The starting design is a 126-residue nanobody that sits against the strands and loops of a halobacterial output domain-containing protein from Halobacteriales. Every structure and binding outcome described here is a computational prediction, not a measurement.

Target sequence: MDDSATVDPTDRETLRGHLERFATPDSVTADADGTLTARFSSSTYVSIDPEGHVRTGMPLHAFDGPAERLHFDHGDGELHVATAEEAISYTFRRP

Starting nanobody: EVQLVESGGGLVQPGGSLRLSCAASGRTFSKYPMAWFRQAPGQEREFVAGISASGRIKLYADSVRGRFTNSRDNSKNTLYLQMNSLRAEDTAVYYCAAGKSLSTRGDILESQFEYWGQGTLVTVSS

Here is the predicted structure of the unmutated complex.
Amino acid sequence: MDDSATVDPTDRETLRGHLERFATPDSVTADADGTLTARFSSSTYVSIDPEGHVRTGMPLHAFDGPAERLHFDHGDGELHVATAEEAISYTFRRP
Amino acid sequence: EVQLVESGGGLVQPGGSLRLSCAASGRTFSKYPMAWFRQAPGQEREFVAGISASGRIKLYADSVRGRFTNSRDNSKNTLYLQMNSLRAEDTAVYYCAAGKSLSTRGDILESQFEYWGQGTLVTVSS
């Protein structure tokens, strides 16, 4: 069982697969510009554009910035956003 | 050592806008992630917005998402908070802060920040 994976956010096919596993296939949509969004509610979501720019909404905080890598921990329901600025760490928790 | 001074607070009507500034001393400003916190009367300080040292990564409390935008100009050693669509519940003293990291596994806490300004009062009232 592969509970975790590191994904290059520009690898859209792999990214979509992990988003669909992290959430559900029905909750993952693509916009006209290629942005993939996994939506859990009107206010709780994660979106990743084709250049790897991440925008999130969740009850505690929202993230807006470029990601270098995305670490899916499917077992714990966490998406770790790794950035070029190591002083910044962000974890999106699946509701 | 960093000294931080906020300005731009005042009285504004609901739905209005206000821009806060935080002037910092020293060349090391560009090395610090920065944040805005606020404190309403009788409440603890709460996180409002955070920004990475480069300014490219931004974090927002859910209560201000979509209404507030923070930014920084490292050449001027200044942090900004653009506050739009203001509501009565935004009334507070606003503080800028500088610290070594922005951790988001849980709440962003005051203890993560080493340097603080004295605050600027924002009042949203009709």

Numbering runs sequentially along each chain, without an antibody scheme. The nanobody's CDR2 hydrogen-bonds to target Glu85 and packs against Phe63, Ile88 and Tyr90, while the backbone of binder Lys58 and Tyr60 pairs with that of target Asp64 and Ala62. CDR3 runs along target Ala87 to Thr91, touches His61 and forms a salt bridge with Glu78. Each mutant edits the baseline, the best nanobody so far, and is compared with it.

## Mutant 1: A53R and S101R

A53R and S101R leave predicted affinity about the same. Binder residue 53 still hydrogen-bonds to target Glu85 through its backbone, and residue 101 still packs on target Ala87. Neither arginine finds a salt bridge, which may explain why the added charge brings nothing. The baseline stands.

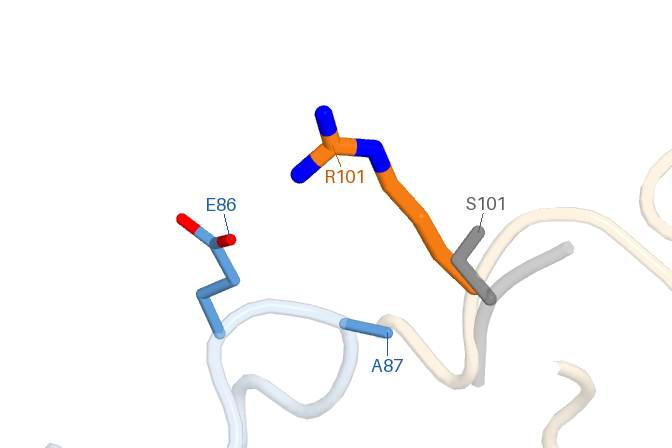
S101R near target Glu86 and Ala87, with the old side chain gray, the new one orange and target residues blue. Here and below, any dashes link polar atoms that lie close in one sampled model; the description keeps to bonds found in a majority of the models.

## Mutant 2: L59N and I108D

With L59N and I108D, predicted affinity is much lower. Binder Leu59 packs on target Phe63 and Tyr90 in the baseline, and Ile108 on target His61, but the mutant has no reliable binding arrangement. Polar groups are probably poor replacements for hydrocarbon against these rings, though either edit could be responsible. Neither is kept.

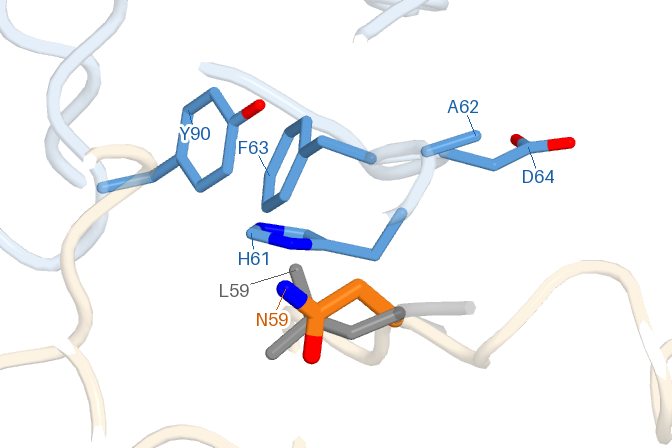
L59N beside target His61, Ala62, Phe63, Asp64 and Tyr90.

## Mutant 3: R105Y

R105Y lowers predicted affinity and is set aside. Binder Arg105 forms the salt bridge with target Glu78, which a neutral tyrosine cannot do, and the mutant's placement becomes uncertain. Since this edit comes alone, it suggests that the charge pair helps anchor CDR3.

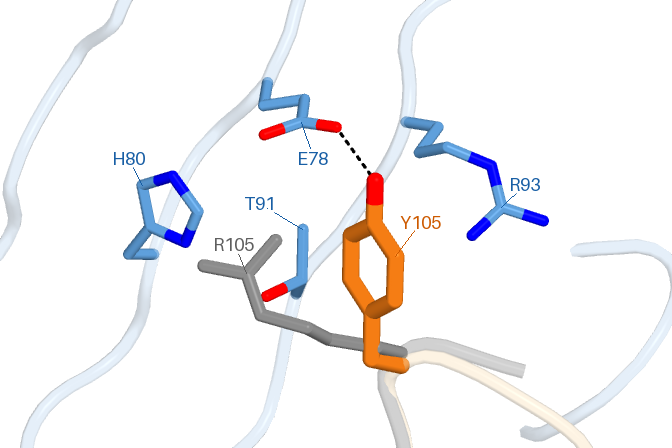
R105Y with target Glu78, His80, Thr91 and Arg93.

## Mutant 4: T104V and D107P

Predicted affinity is higher with T104V and D107P, and this mutant becomes the baseline. Valine resembles threonine in shape but lacks its hydroxyl. Binder residue 104 keeps its packing on target Tyr90 and backbone pairing with Ser89, loses a hydrogen bond to the Tyr90 backbone, and now packs on His61 and pairs with Thr91 backbone to backbone.

Binder Asp107 only grazes target Leu60 and His61, whereas Pro107 packs on Leu60. Its nonpolar ring plausibly suits that neighbor and may stiffen the loop. Binder Ser103 also gains a hydrogen bond to target Ser89. The credit cannot be divided between the edits.

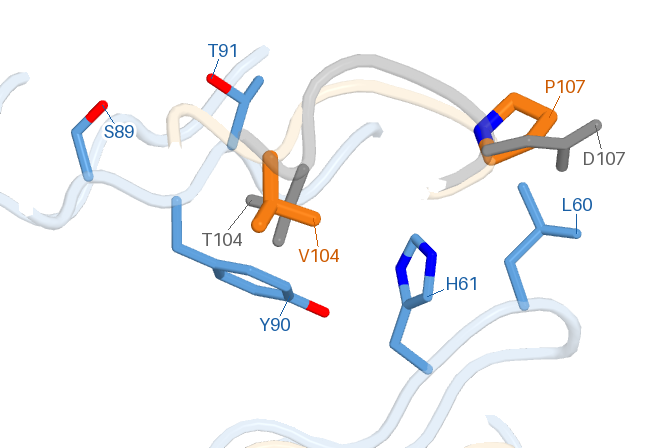
T104V and D107P against target Leu60, His61, Ser89, Tyr90 and Thr91.

## Mutant 5: P33I

P33I, in CDR1, raises predicted affinity and is carried forward. Old and new side chains both pack on target Ala87 and Ile88, while nearby a contact with Ile88 shifts from binder Ser52 to Ile57. Isoleucine may fit this nonpolar patch more snugly, but the contacts alone do not establish why it helps.

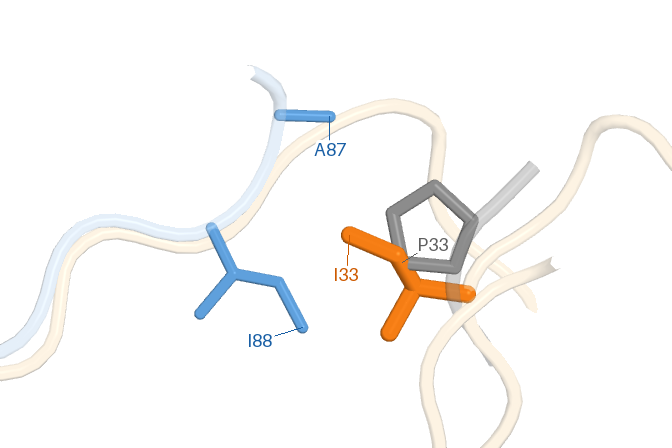
P33I next to target Ala87 and Ile88.

## Mutant 6: I33V, I57Y and I108S

Combining I33V, I57Y and I108S gives much lower predicted affinity. The shorter Val33 of the binder loses target Ile88 and scarcely reaches Ala87, and Ser108 gives up the packing on target His61. Binder Tyr57 keeps isoleucine's partners, adds packing on target Gly65, Pro66 and Glu85, and hydrogen-bonds to the backbone of Pro66 and Ala84, while binder Arg56 loses contact with Pro66. The lost packing may outweigh these additions, or the tyrosine may itself fit poorly. The baseline is unchanged.

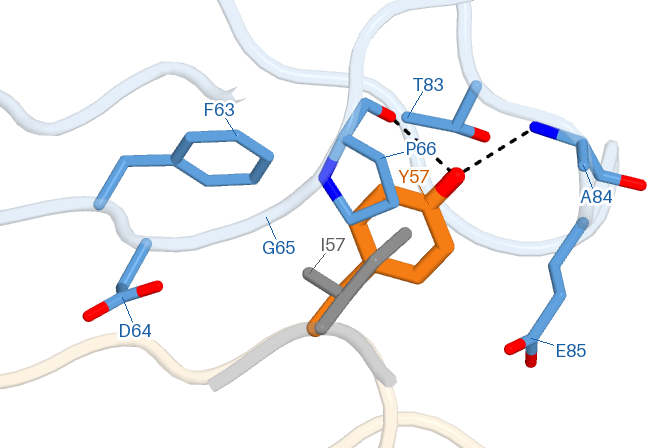
I57Y among target Phe63, Asp64, Gly65, Pro66, Thr83, Ala84 and Glu85.

## Mutant 7: I33Y, K100Q and L102F

I33Y, K100Q and L102F sharply lower predicted affinity and are dropped. Binder Tyr33 packs on target Ile88 but no longer on Ala87. Residue 100 barely meets Ala87 as either lysine or glutamine, and Phe102 retains leucine's backbone hydrogen bonds with target Ala87 and Ser89. Aromatic bulk may be awkward here, but such modest contact changes do not explain so large a loss.

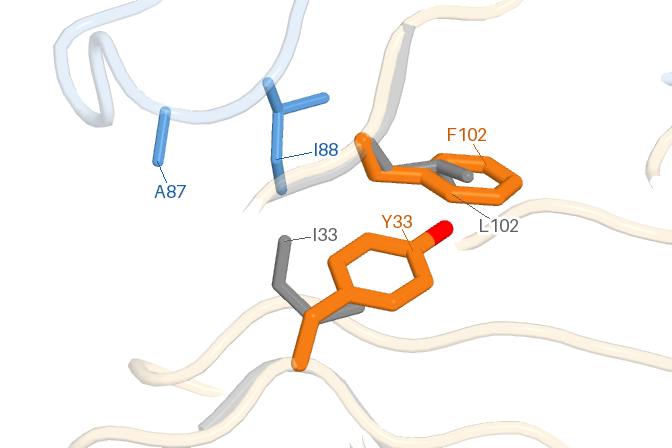
L102F and I33Y beside target Ala87 and Ile88.

## Mutant 8: R56Y, L102V and V104T

R56Y, L102V and V104T yield higher predicted affinity, and all pass into the baseline. Binder Tyr56 packs on target Pro66 as arginine does, and an aromatic ring is often a good partner for proline. Val102 preserves the backbone pairing with target Ala87 and Ser89, and its β-branched shape may favor that extended conformation.

The restored Thr104 still packs on target His61 and Tyr90. It hydrogen-bonds to the backbone of Ser89 and Thr91 in place of valine's backbone pairing, and its own backbone now bonds to His61. Elsewhere, binder Arg65 gains packing on target Gly57, and binder Ser103 loses its bond to Ser89. No edit can be singled out as the cause.

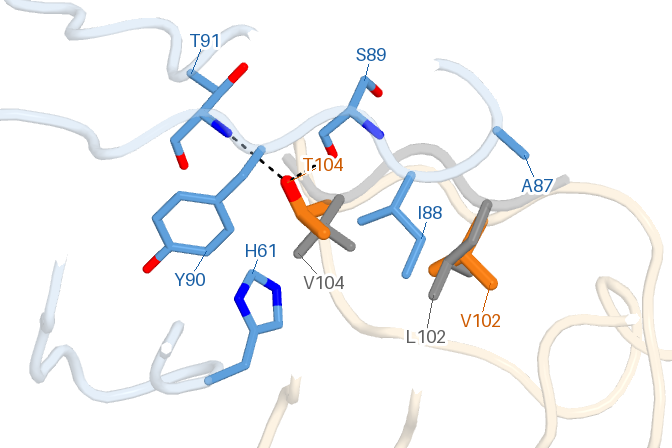
V104T and L102V along target His61 and Ala87 to Thr91.

## Mutant 9: S52K, V102T and G106V

Predicted affinity is far lower with S52K, V102T and G106V, which are discarded. In the baseline, binder Ser52 hydrogen-bonds to target Glu85, Val102 pairs with target Ala87 and Ser89, and the Gly106 backbone bonds to target His61. The mutant finds no dependable position. Lysine may be too long despite complementing Glu85 in charge, or valine may not fit where glycine does.

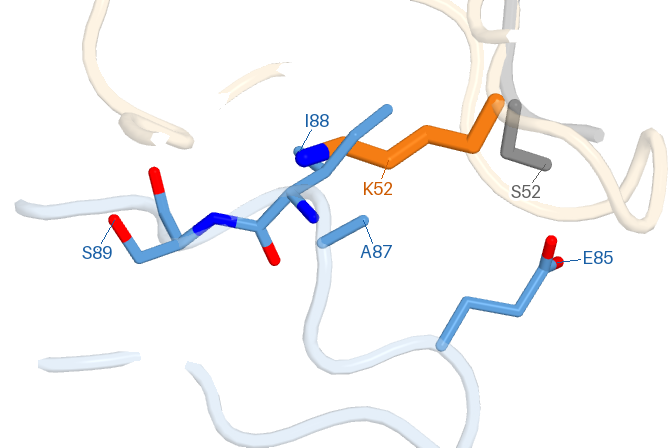
S52K, laid onto the baseline's pose, with target Glu85, Ala87, Ile88 and Ser89.

## Mutant 10: L59S and G106K

L59S with G106K makes predicted affinity much lower, so the baseline holds. No convincing complex emerges. Serine is too small and polar to reproduce binder Leu59's packing on target Phe63, Ile88 and Tyr90. Lysine adds a long side chain where binder Gly106 meets target His61 through its backbone. Either change could account for the loss.

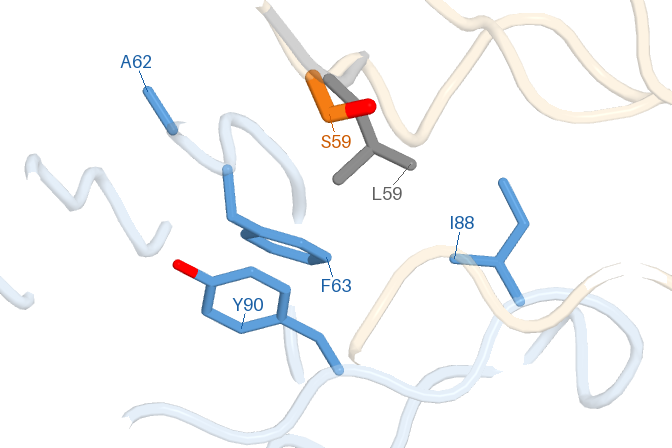
L59S, overlaid on the baseline's pose, near target Ala62, Phe63, Ile88 and Tyr90.

## Mutant 11: S52D, T104Y and G106T

Under S52D, T104Y and G106T, predicted affinity is again far lower, and none is retained. The binding geometry is unresolved, so the reasons are inferred from the baseline. Aspartate puts a negative charge where binder Ser52 bonds to the acidic target Glu85. Tyrosine may crowd Thr104's place against target His61 and Tyr90, and threonine at 106 may disturb glycine's backbone bond to His61.

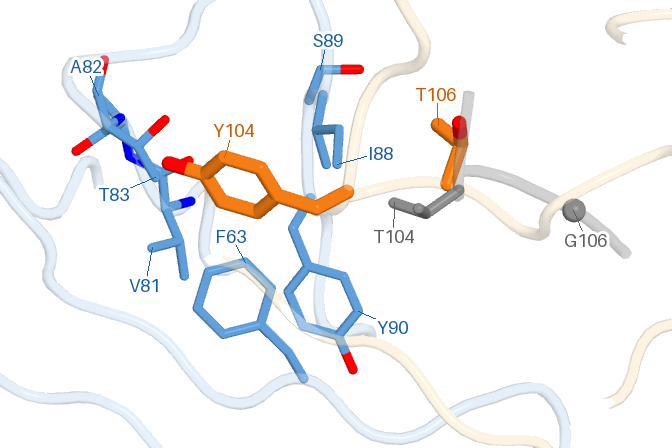
T104Y and G106T, placed on the baseline's pose, with target Phe63, Val81, Ala82, Thr83 and Ile88 to Tyr90.

## Mutant 12: L59I, V102A and T104Q

L59I, V102A and T104Q bring much lower predicted affinity and are not adopted. The mutant cannot be placed with confidence. Isoleucine moves the branch point of binder Leu59, which rests on target Phe63, Ile88 and Tyr90. Alanine and glutamine remove β-branching from binder residues 102 and 104, which hydrogen-bond along target Ala87 to Thr91. Shape may matter at any of these sites.

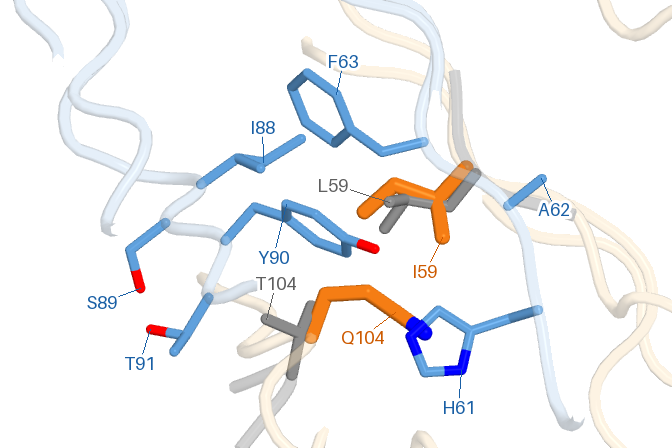
T104Q and L59I with target His61 to Phe63 and Ile88 to Thr91.

## Mutant 13: I57E

I57E alone lowers predicted affinity greatly, leaving the baseline in place. Binder Ile57 packs among target Phe63, Thr83, Glu85 and Ile88, whereas the glutamate version has no trustworthy docked position. The likely cost is partly burying a charge among nonpolar groups, compounded by repulsion from Glu85.

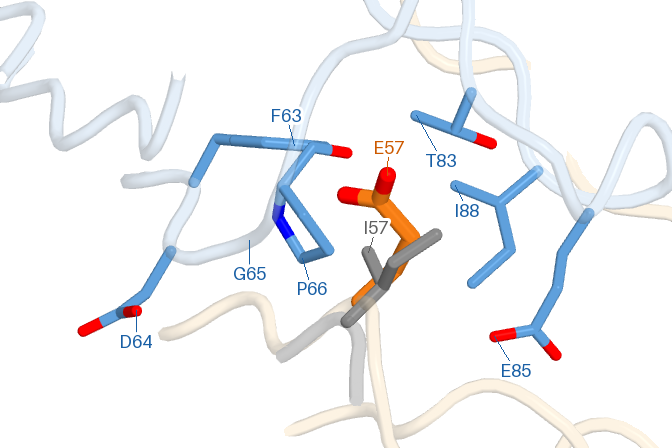
I57E, superposed on the baseline's pose, amid target Phe63 to Pro66, Thr83, Glu85 and Ile88.

## Mutant 14: I33Y and S54T

For I33Y and S54T, predicted affinity is much lower, and both are rejected. Binder Thr54 keeps serine's hydrogen bonds to target Glu85 and adds packing there, while Tyr33 again holds target Ile88 but loses Ala87. In CDR3, binder Val102 loses its backbone pairing with target Ser89, and Thr104 its packing on His61. Tyrosine at 33 may displace the neighboring loop, though it is never tested alone.

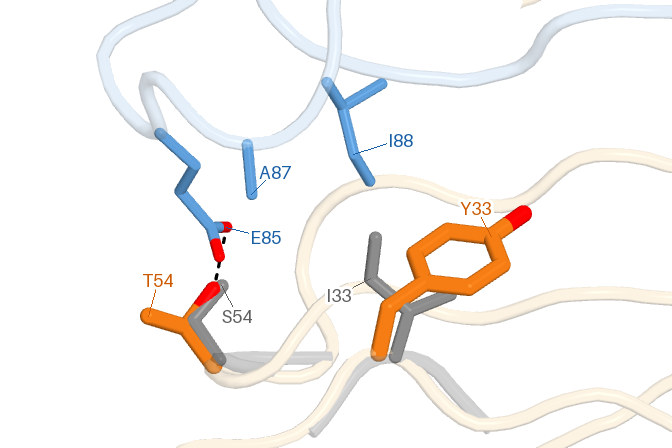
S54T and I33Y near target Glu85, Ala87 and Ile88.

## Mutant 15: T104L

T104L leaves predicted affinity far lower and is not kept. Binder Leu104 packs on target Tyr90 and pairs with the Ser89 backbone, but loses threonine's contacts with His61 and Thr91. Binder Leu59 also comes away from target Ile88 and Tyr90, and binder Arg65 from target Gly57. Since valine is tolerated here, the trouble is probably leucine's size and shape more than the missing hydroxyl.

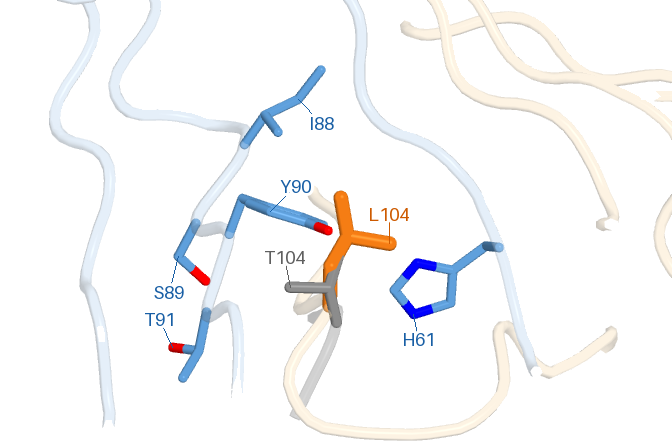
T104L against target His61 and Ile88 to Thr91.

## Mutant 16: S103G, R105L and I108L

S103G, R105L and I108L result in much lower predicted affinity, with no well-defined complex, and the baseline remains. Binder Ser103 only brushes target Ser89, but glycine could loosen the loop. Leucine at 108 reshapes the side chain resting on target His61. At 105, leucine relieves arginine's proximity to the like-charged target Arg93 but forfeits the salt bridge with Glu78, a plausible contributor given R105Y.

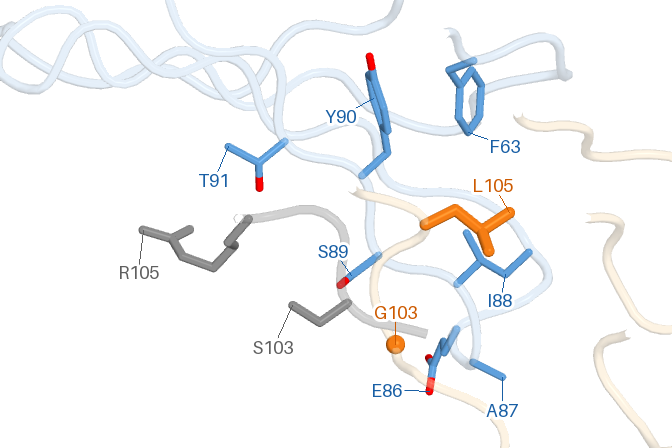
R105L and S103G, set on the baseline's pose, with target Phe63 and Glu86 to Thr91.

## What the target asks of a binder

The best design overall is mutant 8, which differs from the start by P33I, R56Y, L102V and D107P. Its predicted affinity is much higher than the starting design's, and its interface is modelled with confidence.

Final nanobody: EVQLVESGGGLVQPGGSLRLSCAASGRTFSKYIMAWFRQAPGQEREFVAGISASGYIKLYADSVRGRFTNSRDNSKNTLYLQMNSLRAEDTAVYYCAAGKSVSTRGPILESQFEYWGQGTLVTVSS

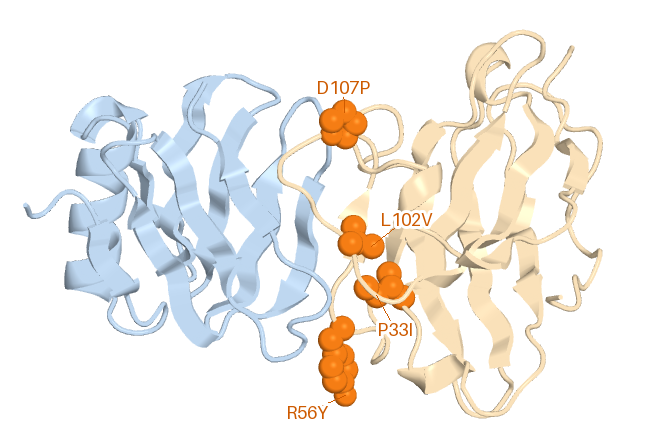
The final complex, with the target pale blue, the binder pale orange and side chains that differ from the start as orange spheres.

The predictions favor backbone pairing with target Ala62 and Asp64 through binder residues 60 and 58, and with target Ala87 and Ser89 through residue 102. Around this scaffold they favor well-fitted nonpolar side chains: binder Ile33 on target Ala87 and Ile88, Ile57 and Leu59 on the patch around target Phe63 and Ile88, and Ile108 on target His61. Position 104 appears to need a short β-branched residue, threonine or valine. Target Glu85 is met by the small hydroxyl side chains of binder Ser52 and Ser54, and target Glu78 by the positive charge of Arg105. Binder Tyr56, Val102 and Pro107 belong to favorable combinations, although their individual value is unknown.

The clearest things to avoid, each seen in a single edit, are glutamate at binder position 57, leucine at 104 and trading Arg105 for tyrosine. Combined edits also argue, less decisively, against tyrosine at 33, charge at 52, polar residues at 59 or 108, and replacing Gly106.